Substitutions in a minibinder against a DUF4263 domain-containing protein

The target is a DUF4263 domain-containing protein from Vibrionaceae.

Target sequence: MVTFTEKELDAVLNNAVETNPDFLRWFVHQTKFRSGGYKYLWSRSDHPWGIIDFERLDPATNGTVTERRQSETDILVVLEGQDGGRVALHIENKLSDGHFTEYQAEMYSQRAKQWMNKEKFKNYTDFQTILIAPQFFYNNNIEKARLFDCYISHEDIGKYLAKFALERT

Starting binder sequence: QNLEGLNPNQRFVKLAKSLFAKVAASGGGEAERYKDELRELVADFKANRNPEDSFIDDESFDDILELIDEQ

All structures and effects on binding described here were computed, not measured, and are best read as plausible estimates.

1. Q10E, in the binder's first helix, decreased predicted affinity. The glutamine had rested against D46 in a target loop. The glutamate kept that contact and added a salt bridge to target K7, but it also put a negative charge beside an aspartate, which may have offset the gain. Elsewhere, new backbone hydrogen bonds appeared while binder E59 lost its salt bridge to target K118. The starting design remained the running best.

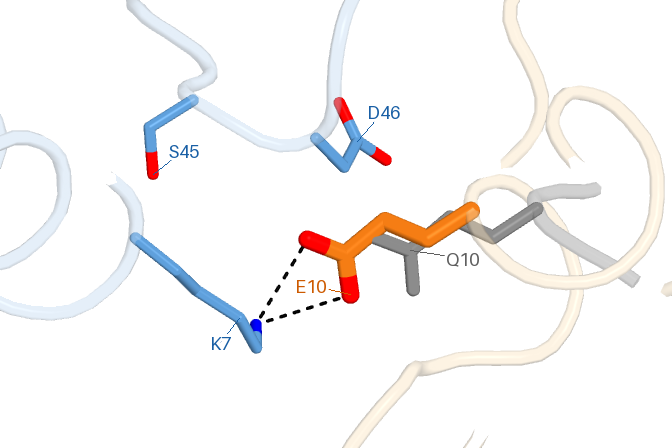
Q10E beside target K7 and D46, with the old side chain in gray, the new one in orange and target residues in blue. Only one of the repeated predictions is pictured each time, with dashes for its possible hydrogen bonds; some don't hold up in repeat predictions, and the text doesn't count them.

2. K17P, also in helix 1, was predicted to destabilize the complex greatly. Proline lay against target Q70 but could not replace the lysine's salt bridge to E72 on a target strand. Binder N7 and D57 also lost their contacts with target D46 and K120. Because proline lacks a backbone NH, it may have distorted the helix as well as removing a useful charge.

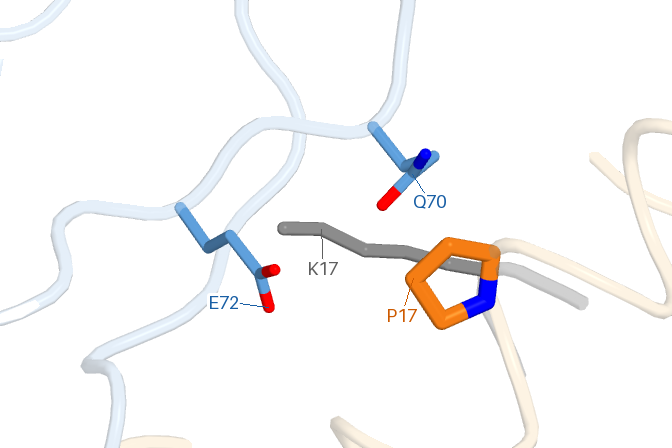
K17P with target Q70 and E72, the old binder overlaid on the new pose.

3. With L6Q, in the loop preceding helix 1, the design ranked far worse. The leucine had only grazed target K7, and the glutamine made no lasting contact. So small a change at the interface hardly explains the result, although the salt bridge between binder E59 and target K118 also disappeared. Leucine may instead have supported the binder's own fold.

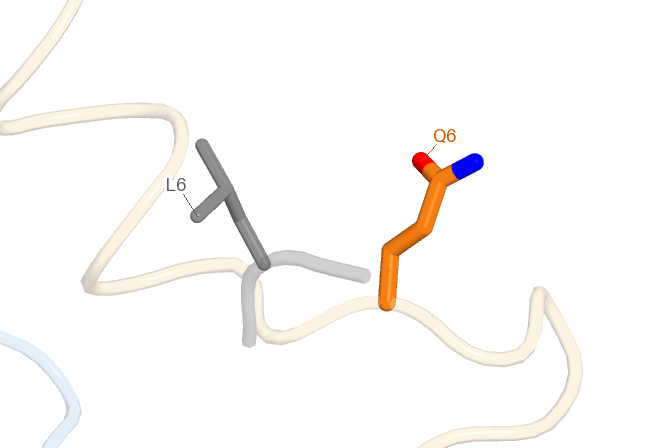
L6Q, with the old binder overlaid on the new pose and no target residue near enough to be drawn.

4. L67Y, in helix 3, increased predicted affinity. The leucine had lain against the target's strand residues I51 and R68, and the tyrosine kept both while extending to Q70. A broad aromatic ring probably covered this surface more fully, enough to outweigh the packing lost by neighboring binder residues D63, I64 and E70. This variant became the running best.

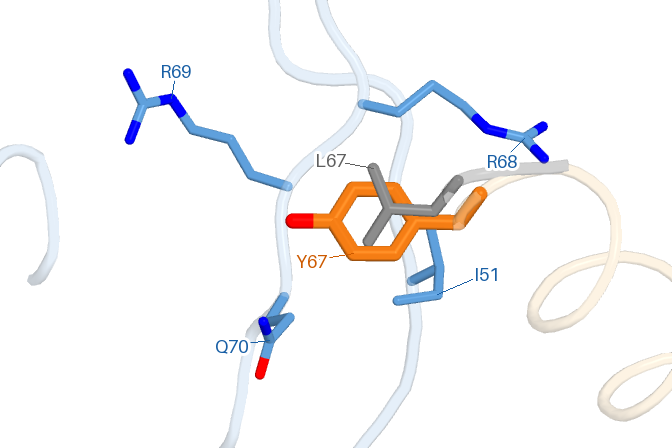
L67Y with target I51, R68 and Q70.

5. Q10E, now on the Y67 background, ranked worse than the running best. As before, the glutamate stayed against target D46 and paired with K7, while binder E59 lost its bridge to target K118. A new hydrogen bond from binder N9 to target D46 did not make up the difference.

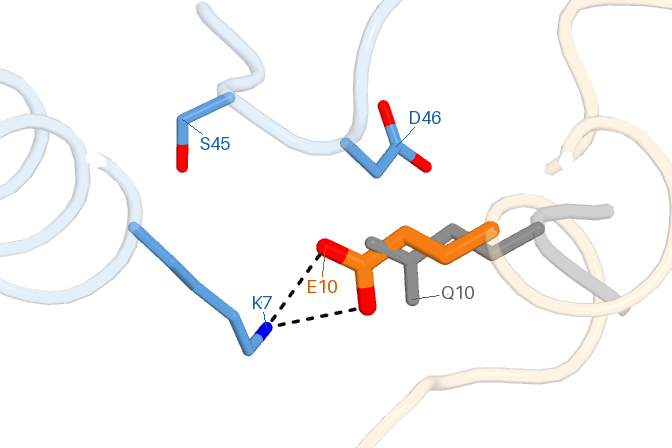
Q10E with target K7, S45 and D46.

6. Predicted affinity fell sharply with F12I, in helix 1. The phenylalanine had made only marginal contact with W49 on a target strand, and the isoleucine made none that persisted. The binder shifted on the target, drawing its N7 and Q10 away from target D46 and its F55 away from target R44. The ring may therefore have mattered chiefly for holding the binder's interface residues in position.

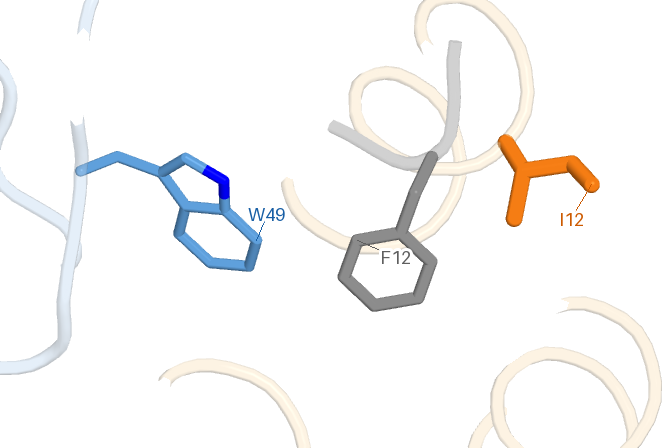
F12I with target W49.

7. F55L, in the loop before helix 3, was predicted to destabilize the complex severely. The phenylalanine had nestled among target R44, D46, H47, P48, W49 and F121, with its backbone hydrogen-bonded to K120. Leucine retained R44 and P48 and reached W42, but gave up the rest. Hydrophobicity alone seemed insufficient at a site where a flat ring could meet both proline and aromatic side chains.

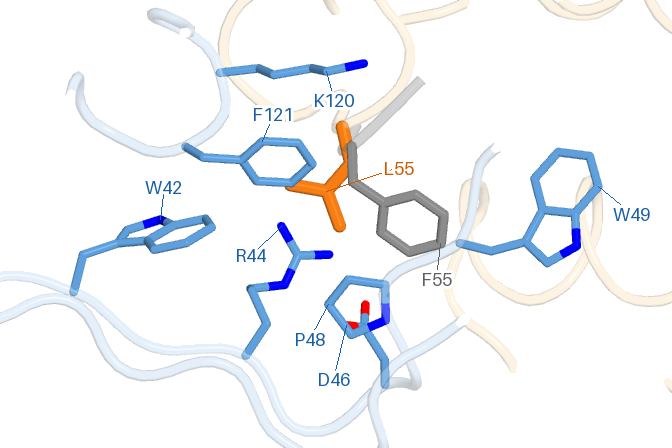
F55L among target W42, R44, P48, W49 and F121.

8. I56L, at the next position in that loop, was predicted to stabilize the complex. Both side chains only brushed target W49, and binder F55 actually lost its backbone hydrogen bond to target K120, so the contacts do not explain the gain. Leucine, which branches farther from the backbone, may have suited the loop's shape better. The substitution was carried forward, making L67Y+I56L the running best.

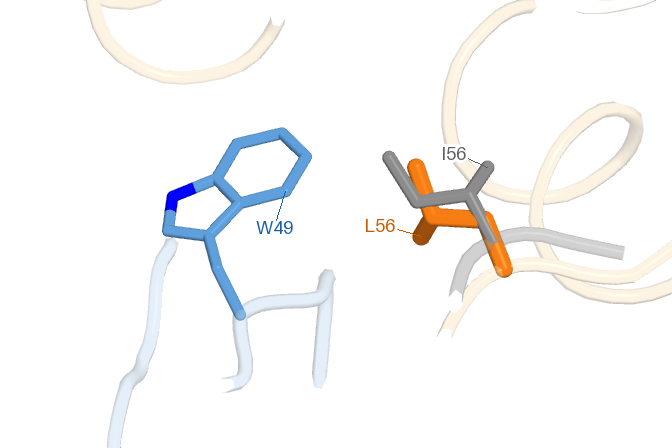
I56L with target W49.

9. The F55Q variant ranked far worse. Glutamine stayed against target R44 and formed a hydrogen bond to the backbone of W49, but it surrendered the ring's packing with D46, P48, W49 and F121. A polar bond was apparently poor compensation for leaving this largely nonpolar surface uncovered.

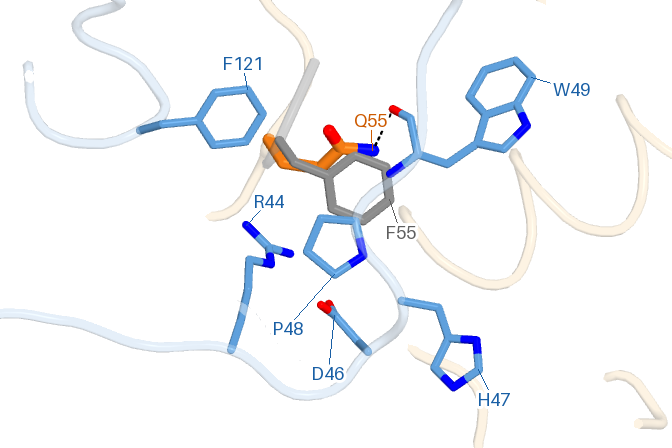
F55Q with target R44, P48, W49 and F121.

10. L6Y left predicted affinity essentially unchanged and was not kept. Like leucine, tyrosine made only glancing contact with target K7. Together with L6Q, this suggested that the loop position needed a sizable hydrophobic group, either aliphatic or aromatic, for reasons other than direct contact with the target.

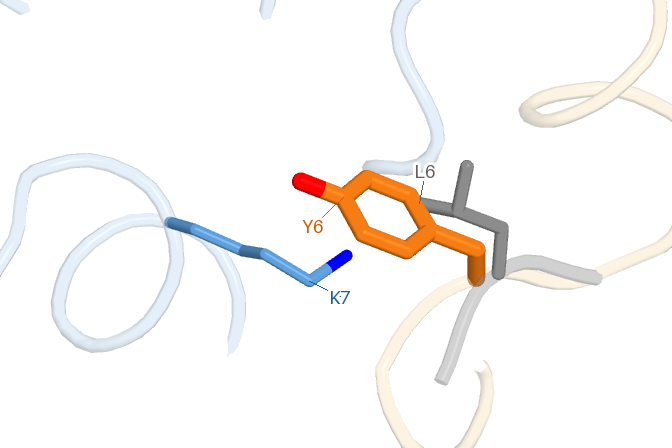
L6Y with target K7.

11. A21R, in helix 1, ranked about level with the running best and was not adopted. Neither alanine nor arginine engaged the target consistently, so the added charge had no partner there. The salt bridge from binder D63 to target R68 disappeared, as it had with L6Y, suggesting that this pair could be lost at little cost.

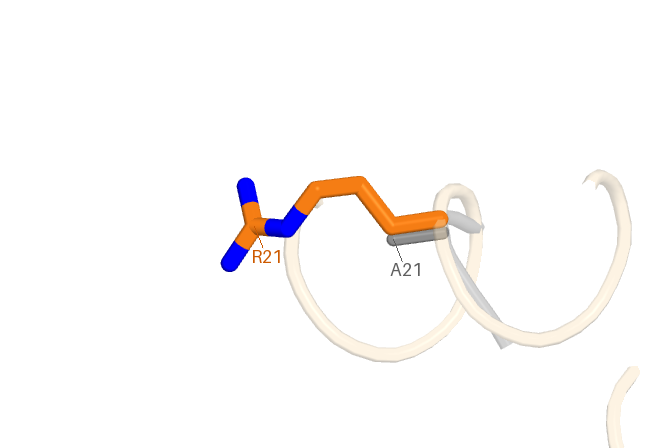
A21R, with no target residue near enough to be drawn.

12. Reversing a charge in helix 1 with K17E decreased predicted affinity. The lysine's salt bridge to target E72 gave way to a pair of nearby carboxylates, which would be expected to repel each other. Both substitutions at this position thus removed the bridge and fared worse, consistent with a preference for positive charge opposite E72.

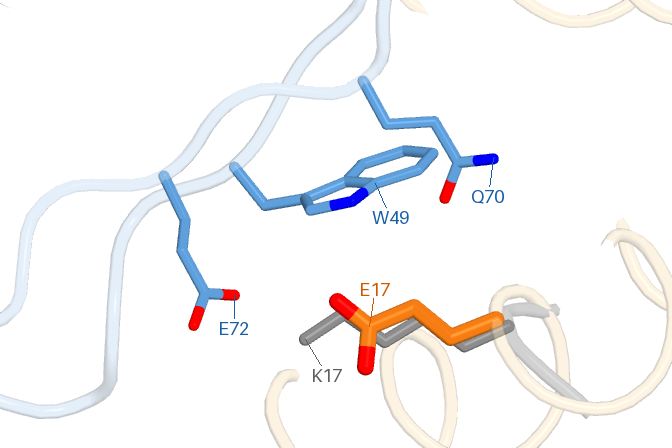
K17E with target W49, Q70 and E72.

13. I64F, in helix 3, brought a large decrease in predicted affinity. The isoleucine had sat against target W49, and the phenylalanine touched both W49 and I51. The wider contact does not account for the loss. The rigid ring may have been too bulky for the available space, straining the fit of the helix against the target.

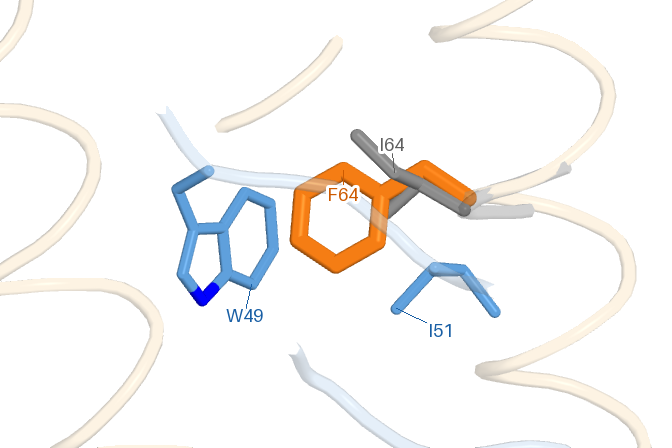
I64F with target W49 and I51.

14. On the L67Y+I56L background, Q10E made no appreciable difference to the ranking and was not retained. The glutamate again bridged to target K7 and lay against D46, this time with no changes elsewhere. The new salt bridge had produced no net benefit on any of these backgrounds, perhaps because it always came with an acidic neighbor.

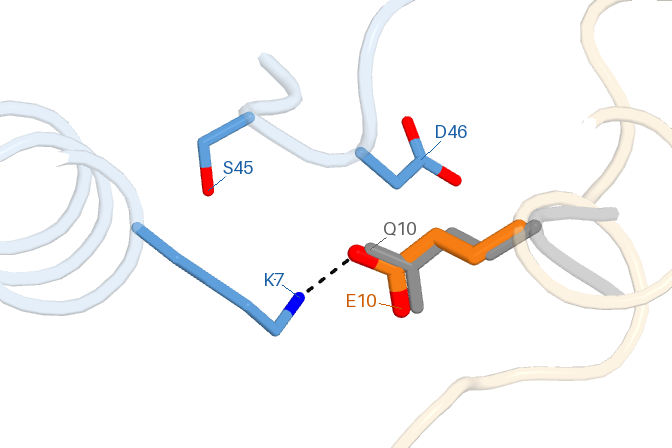
Q10E with target K7, S45 and D46.

15. I64A was predicted to destabilize the complex, though less than I64F had. Alanine still touched target W49, but its methyl group offered the indole ring much less surface than isoleucine did. With both a larger and a smaller residue disfavored, the position appeared to call for a medium-sized hydrophobic side chain.

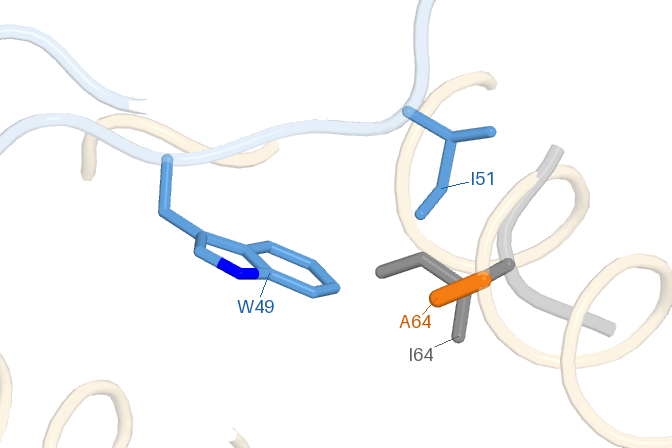
I64A with target W49 and I51.

16. Y67F had a neutral effect on predicted affinity, and tyrosine was retained. Phenylalanine lay against the same target residues, I51, R68 and Q70. Since this substitution removed only the hydroxyl group, the earlier gain over leucine could reasonably be attributed to the aromatic ring.

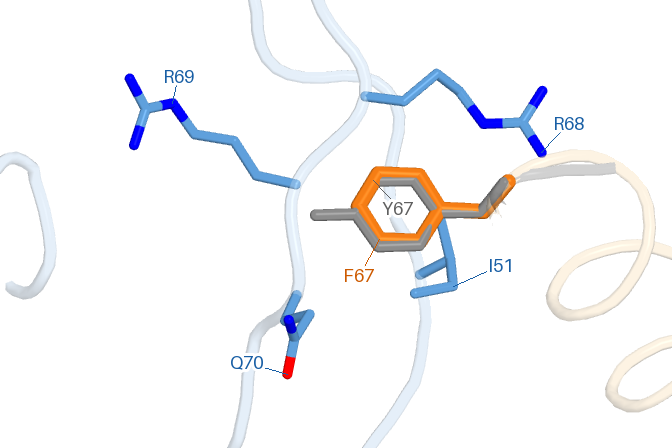
Y67F with target I51, R68 and Q70.

17. F55D ranked far worse than the running best. Aspartate formed a salt bridge with target R44 but abandoned the packing against D46, P48, W49 and F121, and binder N7 lost its hydrogen bond to target D46. As with leucine and glutamine, the likely cause was the missing ring, for which even a complementary charge could not substitute.

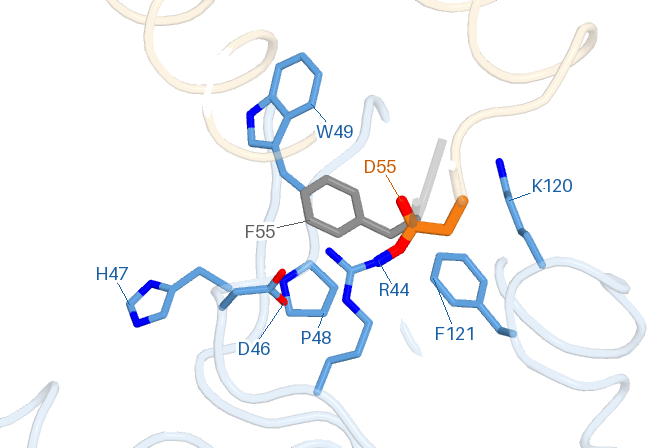
F55D with target R44, D46, P48, W49 and F121.

The best design overall was L67Y+I56L, which ranked far better than the starting binder and had a confidently predicted interface.

Final binder sequence: QNLEGLNPNQRFVKLAKSLFAKVAASGGGEAERYKDELRELVADFKANRNPEDSFLDDESFDDILEYIDEQ

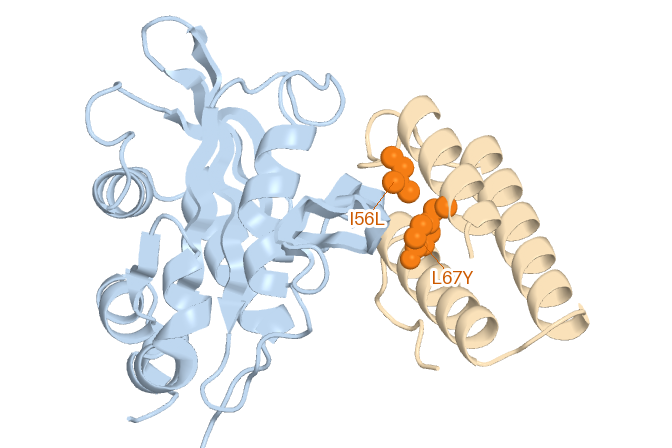
The final complex, with the target in pale blue, the binder in pale orange and the side chains that differ from the start as orange spheres.

For this target, the predictions favor a hydrophobic center built around its W49. Binder F55 was especially sensitive, and its ring was preferred to aliphatic, polar and acidic alternatives against target R44, P48, W49 and F121. Binder V13, F20 and I64 also covered W49, with position 64 favoring a medium-sized aliphatic residue. At position 67, either tyrosine or phenylalanine suited the surface formed by target I51, R68 and Q70.

Around this center, the predictions favor a positive charge at binder position 17, facing target E72, and neutral glutamine at position 10, beside target D46. Binder N7 hydrogen-bonded to D46, while acidic residues in and just before helix 3 paired with target R68, K118 and K120, though these binder positions were not varied. Residues with little target contact mattered too: leucine was preferred at 56, phenylalanine at 12 and a large hydrophobic residue at 6. The changes to avoid, according to the predictions, are proline or an acid at 17, too much or too little bulk at 64, and trading the ring at 55 for a hydrogen bond or salt bridge.